Design review: a helix-and-strand minibinder on an NTF2-family protein

A tyrosine standing on a β-strand is the landmark of this site, with a greasy helical surface to one side and the open edge of another strand to the other. The target is a nuclear transport factor 2 family protein from Microbacteriaceae, and the binder is a 90-residue minibinder.

Target sequence: MTDTQLRTRTEEIEAIKQLKARYFRALDTKDWDAFRDVFVDDPQIGPIENGFPDYLLALRPPEARGTVTNETGFDAFIDRNRRFIGPLITTHHGHQPEIELNGADEATGIWAMEDVLVWRKEGYRLRGTGHYWETYRKVDDEWKIASLKLTRLYVYVENIEALE
Starting binder sequence: MTRKERAAEILSLIALMFDLGAASGNDGVKSVTITIEFEDSDGDTVTRTLTVDLDDSPEEIKEQIEDFVEDAADEASEDAPFATITLIFN

Co-folded model of the target and the binder:
């Protein structure tokens, strides 16, 4: 078999949908190696790439700031997810993507999304809605996420009975 | 929980909810509407709403949210600091 396989436009789009599905599963199952693997080596991640806005830092009480770093970059993004998402029960979903192929090795995607996050000990449940705004790049014949931004429409938290 | 502890917990959740939006790149957002629903000491359901302008200084945003949360925590029953907290990004 040759090293090159020609794919149709539909097959490329389906491969990108499979990539995003792996992103969600890795995140929700806390598989941080698989989570890292869906990205290029140095992806652009929304505001985390540039640090937290000043109003967010000013809002947090001093004791809570010790659990959140203002470090930037991909390793900081992975570490933040491990520390904040890791202890939670989570379900992230993306739907109805608008995917555009931009040549052989580049693409964009916009995904409607919603998520559920549950704090087992504190007894909180978060639901959020919004859109993922992503770019993809083909590396070694595999699609990877090159940039990711999540815009929110609303987020709410409800107080529930603790699970632990 | 004391009223100060309830207020601090609500503030931490609101900060996280902003982080989920701001860390996601909601740079075009001009304002955020915060709604807290809770039961008061008489068991009545109370809803309070604050809209903050993100063009204000960080200190002004912080002060508005802190005052809003402290007032809600003062009214809320000791058993449950809130029923829901909602952020709408405008």
């Amino acid at each position: 078999m040759t090293d090159t396989q020609l794919r149709t436009r539909t097959e490329e789009i389906e491969a990108i949908k499979q990539l995003k599905a792996r992103y969600f599963r890795a995140l929700d199952t806390k598989d941080w190696d698989a989570f890292r693997d869906v990205f290029v080596d140095d992806p652009q991640i929304g505001p985390i790439e540039n640090g937290f806005p000043d109003y967010l830092l000013a809002l947090r009480p001093p004791e809570a700031r010790g659990t959140v770093t203002n470090e930037t970059g991909f390793d900081a993004f992975i570490d933040r997810n491990r520390r904040f998402i890791g202890p939670l029960i989570t379900t992230h979903h993306g739907h109805q993507p608008e995917i555009e192929l931009n040549g052989a090795d580049e693409a964009t995607g916009i995904w409607a999304m919603e998520d559920v996050l549950v704090w087992r000990k504190e007894g909180y449940r978060l639901r959020g809605t919004g859109h993922y705004w992503e770019t993809y790049r083909k590396v070694d014949d595999e699609w990877k996420i090159a940039s990711l931004k999540l815009t929110r429409l609303y987020v709410y938290v409800e107080n529930i009975e603790a699970l632990e | 929980m004391t009223r100060k502890e309830r207020a601090a917990e609500i503030l931490s959740l609101i900060a996280l909810m902003f982080d989920l939006g701001a860390a996601s790149g909601n740079d075009g957002v001009k304002s955020v509407t915060i709604t807290i629903e809770f039961e008061d000491s008489d068991g009545d359901t109370v809803t309070r709403t604050l809209t903050v302008d993100l063009d204000d200084s960080p200190e002004e945003i912080k002060e508005q949210i802190e005052d809003f949360v402290e007032d809600a925590a003062d009214e809320a029953s000791e058993d449950a600091p809130f029923a829901t907290i909602t952020l709408i990004f405008n």

That landmark is target Tyr124. In the starting model, binder Glu9 hydrogen-bonds to it, while binder helix 1 runs on over target Tyr55, Leu56 and Leu59. The binder's last strand, residues 83 to 89, pairs through its backbone with target residues 153 to 159. Structures and binding outcomes here are all computed, and none should be taken as a laboratory result. Each candidate is compared with the parent sequence, meaning the best design so far.

The first candidate changes two helix 1 positions, D19V/A23V. For the binder carrying them, association with the target is predicted to be strongly disfavored relative to the parent sequence, which stays as it was. Asp19 forms a salt bridge with target Arg60 and touches Phe52 and Leu56; Ala23 only grazes Gly46, Pro47 and Ile48. The modelled complex is too uncertain to give contacts for either valine. Valine carries no charge to answer Arg60, a likely part of the loss, though the pair is not separated.

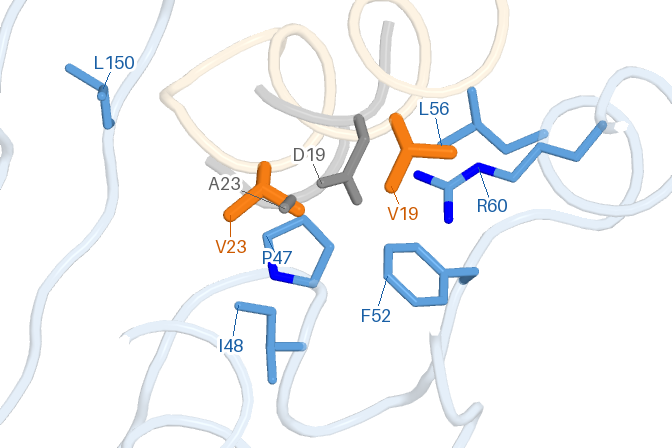
Binder D19V/A23V near target Pro47, Ile48, Phe52, Leu56, Arg60 and Leu150, with the old side chains gray, the new ones orange and the target's residues blue. The close-ups each come from a single predicted structure, whose polar contacts are dashed; the text counts only contacts that most of the models share.

The next candidate is A23V/I88E. Our calculations indicate that it strongly disfavors complex formation, so the parent sequence is kept. Ile88, on the last strand, lies lightly against target Leu153 and Tyr154, and once more no reliable placement emerges for the new side chains. A charge replacing a nonpolar side chain may be costly here, but A23V is present too, and the contacts cannot divide the blame.

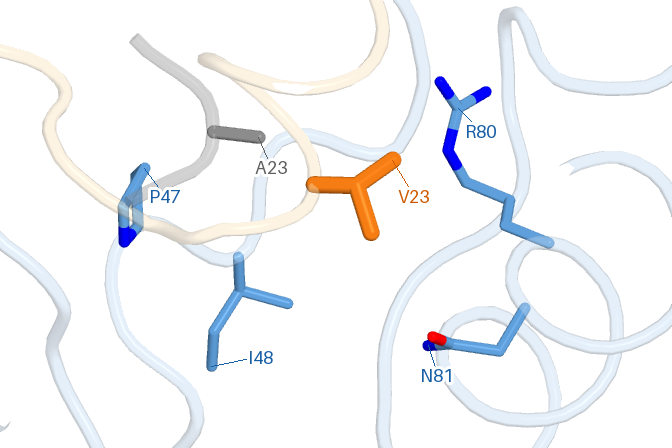
Binder A23V beside target Pro47, Ile48, Arg80 and Asn81.

A83K/T86L alters two positions on the last strand. Benchmarked against the parent sequence, this candidate is predicted to rank higher for binding, and both replacements are carried forward. Lys83 keeps the backbone pairing with target Asn159 that Ala83 had. Thr86 touches target Tyr156, whereas Leu86 reaches both Tyr154 and Tyr156. The larger nonpolar side chain probably suits those aromatic rings better, though the contribution of A83K is not isolated.

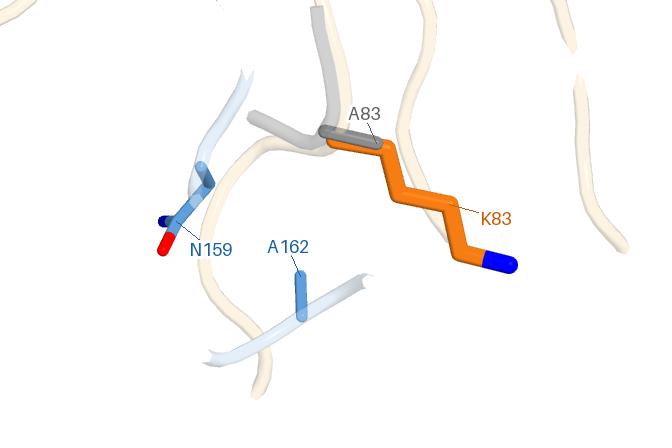
Binder A83K beside target Asn159 and Ala162.

A23Y/N26Y puts two tyrosines around the end of helix 1. Checked in silico, it looks like a wash, and the parent sequence stays. Asn26 contacts target Thr151 and its side chain hydrogen-bonds to the backbone of Arg152; Tyr26 gives up both and just brushes Tyr55. Tyr23, meanwhile, settles on target Phe77 and Arg80, where Ala23 made only slight contacts. New aromatic contact may offset the lost hydrogen bond.

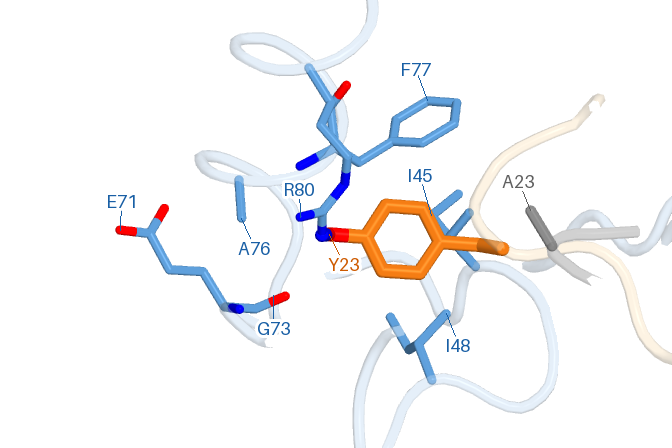
Binder A23Y among target Ile45, Ile48, Glu71, Gly73, Ala76, Phe77 and Arg80.

Variant F82Y/L86K has a predicted target affinity lower than that of the parent sequence, which is retained. Phe82, in the loop before the last strand, packs against target Tyr124, Val157 and Asn159. Tyr82 keeps its backbone hydrogen bond to Asn159 but loses Tyr124 and Val157. Lys86 still touches Tyr154 and Tyr156, as Leu86 does. Both replacements add polarity where the parent is nonpolar, a plausible shared cause.

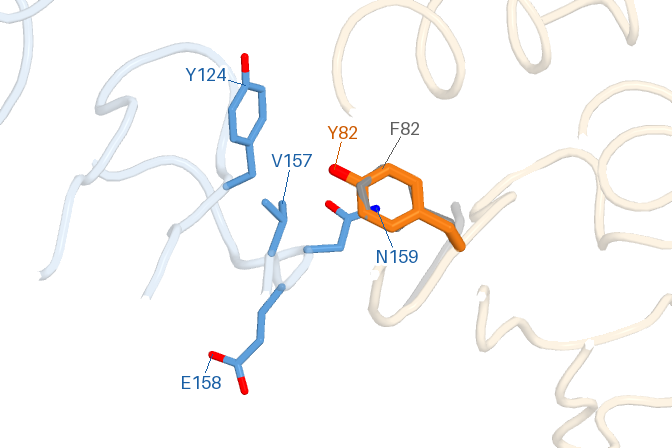
Binder F82Y near target Tyr124, Val157, Glu158 and Asn159.

I61V/F82L trims one side chain on helix 2 and another in the loop. For the binder carrying it, association is predicted to be disfavored relative to the parent sequence, which does not change. Ile61 rests on target Tyr55, and Val61 has no lasting contact. Leu82 keeps the backbone hydrogen bond to Asn159 but no longer covers Tyr124 or Val157. The smaller side chains probably leave more of the target's nonpolar surface uncovered.

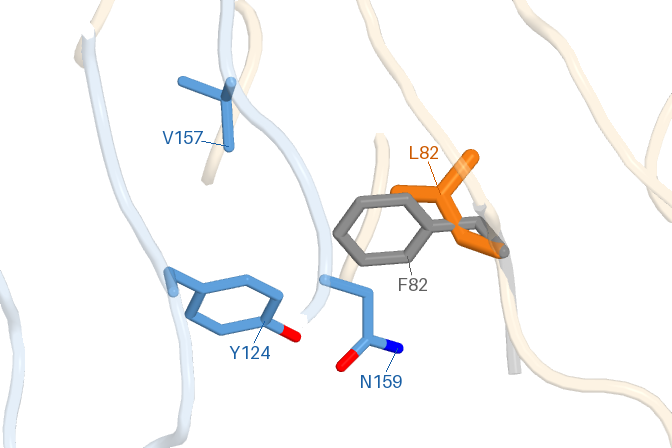
Binder F82L near target Tyr124, Val157 and Asn159.

G21F/I61Y goes the other way in size. Our calculations indicate that it disfavors complex formation, and the parent sequence stands. Tyr61 holds on to target Tyr55 and adds a side-chain hydrogen bond to its backbone, while Phe21 only skims Arg152. Elsewhere, binder Pro58 loses Tyr55, Phe82 loses Val157 and Phe89 loses Arg152. The added bulk may disturb these neighbors, but which replacement matters is unresolved.

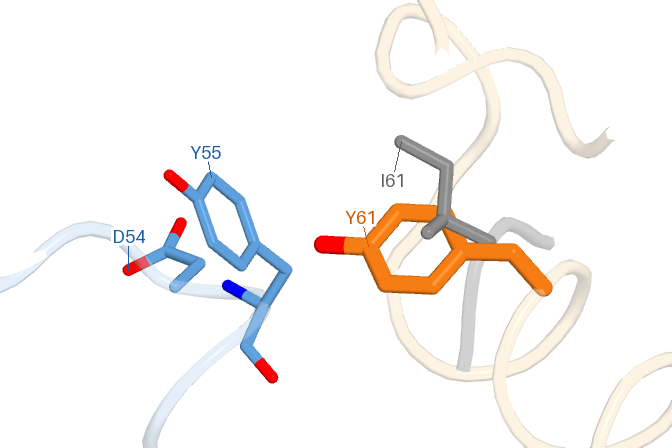
Binder I61Y beside target Asp54 and Tyr55.

Next comes A15S/L87Y. Benchmarked against the parent sequence, it is predicted to rank lower for binding and is not adopted. Ala15 packs on target Leu59 and Arg60; Ser15 has only faint contact with Leu56 and Arg60. Tyr87 keeps the backbone pairing with Val155 and adds side-chain contact there. Yet binder Met17 loses Tyr156 and Val157, and Leu20 loses Leu126. Serine's polarity may suit Leu59 poorly, though Tyr87 could equally be involved.

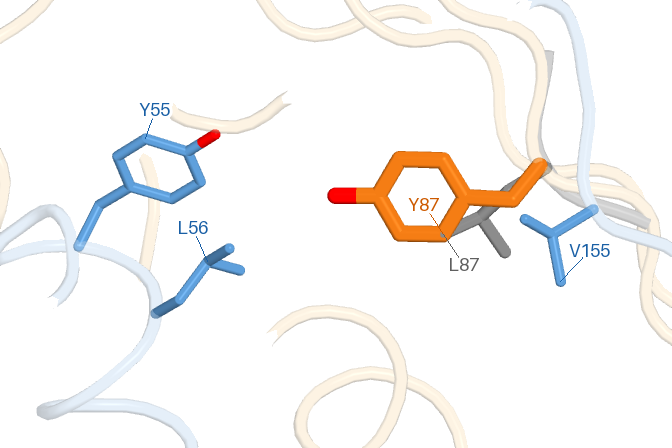
Binder L87Y with target Tyr55, Leu56 and Val155.

E9V/K83Y returns to the landmark tyrosine. Checked in silico, it looks like a binder downgrade, so the parent sequence remains. Glu9 both hydrogen-bonds to and packs on target Tyr124; Val9 keeps the packing alone. Tyr83 preserves the backbone pairing with Asn159, just as Lys83 does. The lost hydrogen bond, which valine's side chain cannot make, is the likelier reason.

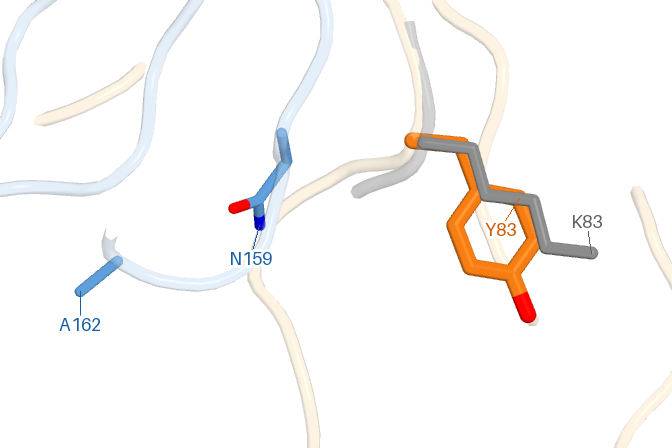
Binder K83Y beside target Asn159 and Ala162.

Variant I61V/L87S has a predicted target affinity far lower than that of the parent sequence, which is kept. Val61 again lacks a steady hold on target Tyr55. Ser87 loses the backbone pairing with Val155, and the whole binder shifts in the model. Phe18 gains Phe52, but Ala15 loses Leu59, Met17 loses Tyr156 and Leu20 loses Leu126. Swapping leucine for small, polar serine may weaken the strand's seating, though I61V is there as well.

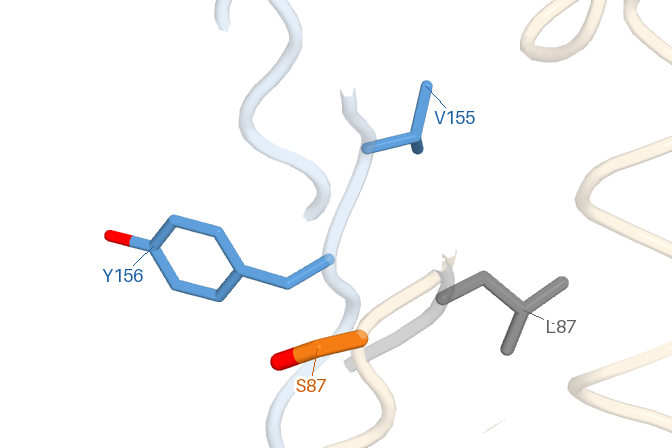
Binder L87S with target Val155 and Tyr156.

L11F/T84S pairs a helix 1 replacement with one on the last strand. For the binder carrying it, association is predicted to be favored over the parent sequence, and both replacements are carried forward. Leu11 has no steady target contact, whereas Phe11 packs on target Leu59. Ser84 keeps Thr84's contacts with Tyr156 and Glu158. Binder Leu20 also gains Phe84, while Phe82 loses Val157. Phe11's larger nonpolar surface is the probable benefit, though it is not tested alone.

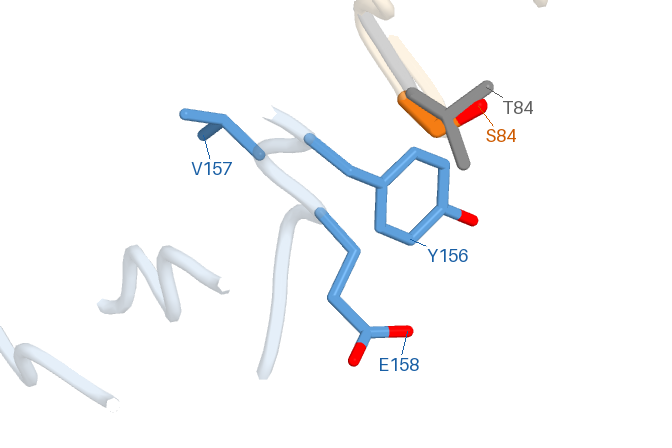
Binder T84S near target Tyr156, Val157 and Glu158.

F11H/A23K tests position 11 again. Our calculations indicate that it disfavors complex formation, and the parent sequence holds. His11 still touches target Leu59, and Lys23 still touches Phe52, as Ala23 does. However, Lys23 sits near Arg80, and binder Phe18 and Ala22 lose Leu59 and Leu56 respectively. Repulsion between like charges may contribute, as may histidine's greater polarity.

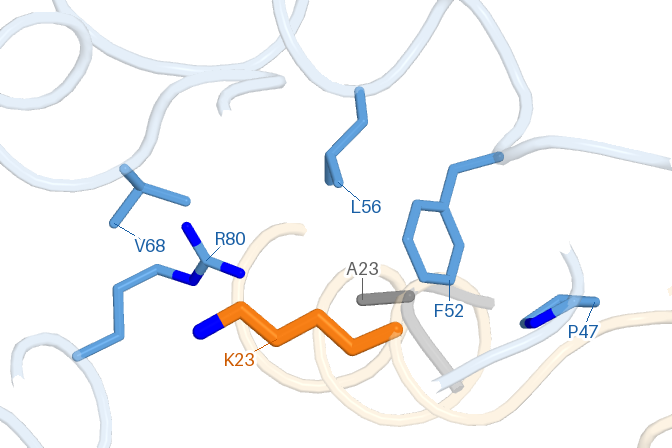
Binder A23K near target Pro47, Phe52, Leu56, Val68 and Arg80.

E9K/K62H changes one residue on each helix. Benchmarked against the parent sequence, it is predicted to rank lower for binding and is set aside. Lys9 loses both the hydrogen bond and the packing that Glu9 has with target Tyr124. His62 trades contact with Leu59 for a side-chain hydrogen bond to the backbone of Ala58, and removes a lysine close to Arg65. That relief does not rescue the pair, so the loss of Tyr124 probably weighs more.

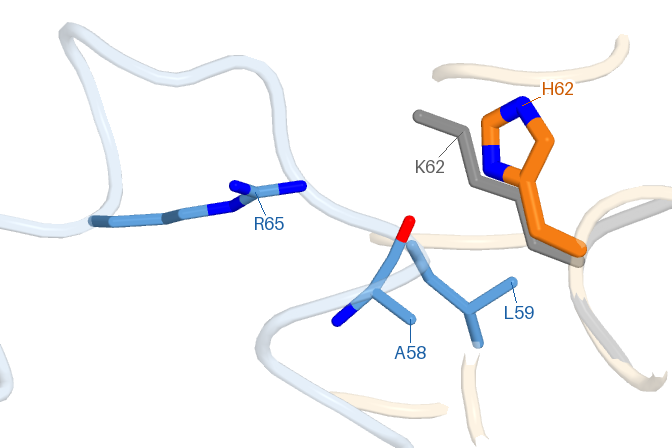
Binder K62H beside target Ala58, Leu59 and Arg65.

E9F/L13S changes both helix 1 residues that meet target Tyr124. Checked in silico, it looks like a severe binder downgrade, and the parent sequence is unchanged. Phe9 stays packed on Tyr124 without the hydrogen bond, while Ser13 loses the contact Leu13 makes there. Two partners of one tyrosine are weakened together, which plausibly explains the size of the drop, but not each one's share.

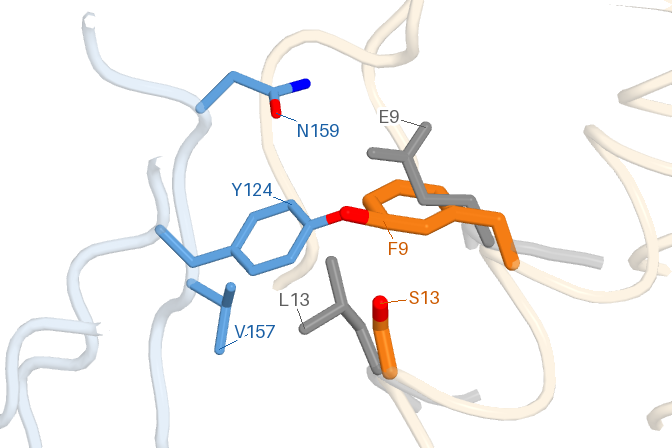
Binder E9F/L13S near target Tyr124, Val157 and Asn159.

Variant A15P/F18V has a predicted target affinity far lower than that of the parent sequence, which again stays. Pro15 keeps target Leu59 and adds Arg60. Val18 exchanges Phe18's contacts with Tyr55 and Leu59 for one with Leu56. Met17 also loses Tyr156, and Leu20 loses Leu126. Proline commonly disrupts helices, and valine is smaller than phenylalanine, so either could be responsible.

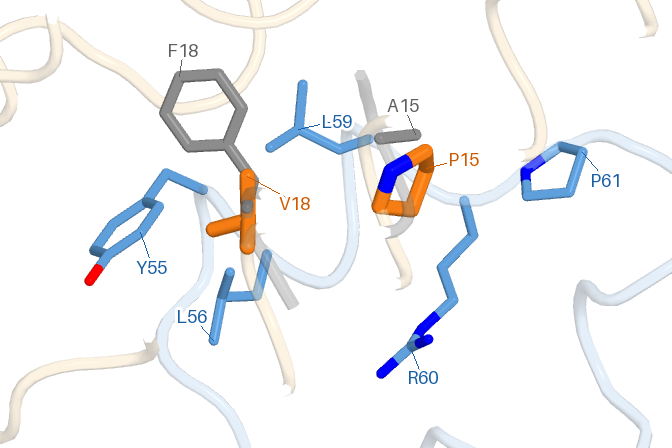
Binder A15P/F18V near target Tyr55, Leu56, Leu59, Arg60 and Pro61.

The overall best design therefore carries L11F/A83K/T84S/T86L, and is predicted to bind far better than the starting design.

Final binder sequence: MTRKERAAEIFSLIALMFDLGAASGNDGVKSVTITIEFEDSDGDTVTRTLTVDLDDSPEEIKEQIEDFVEDAADEASEDAPFKSILLIFN

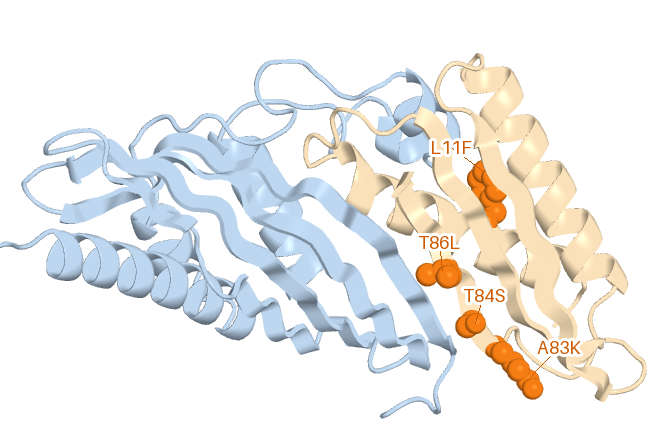
The whole final complex, with the target pale blue, the binder pale orange and the side chains that differ from the start shown as orange spheres.

The predictions favor a binder that meets three parts of this target at once. At Tyr124, they favor an acid at binder position 9 with leucine at 13: valine, lysine and phenylalanine at 9 all fare worse, though always alongside another change. Over Tyr55, Leu56 and Leu59, nonpolar side chains suit best, with phenylalanine at 11 and 18, alanine at 15 and isoleucine at 61. Asp19 is worth keeping opposite Arg60. Along the edge strand, the backbone pairing of binder residues 83 to 89 should be preserved, with leucine at 86 and 87 and phenylalanine at 82 just before it. Things to avoid are polar or undersized replacements at these nonpolar contacts, proline within helix 1, and valine at position 23, which appears in two strongly disfavored pairs for reasons the contacts do not show. Because every candidate changes two positions, these remain leanings, best tested one replacement at a time.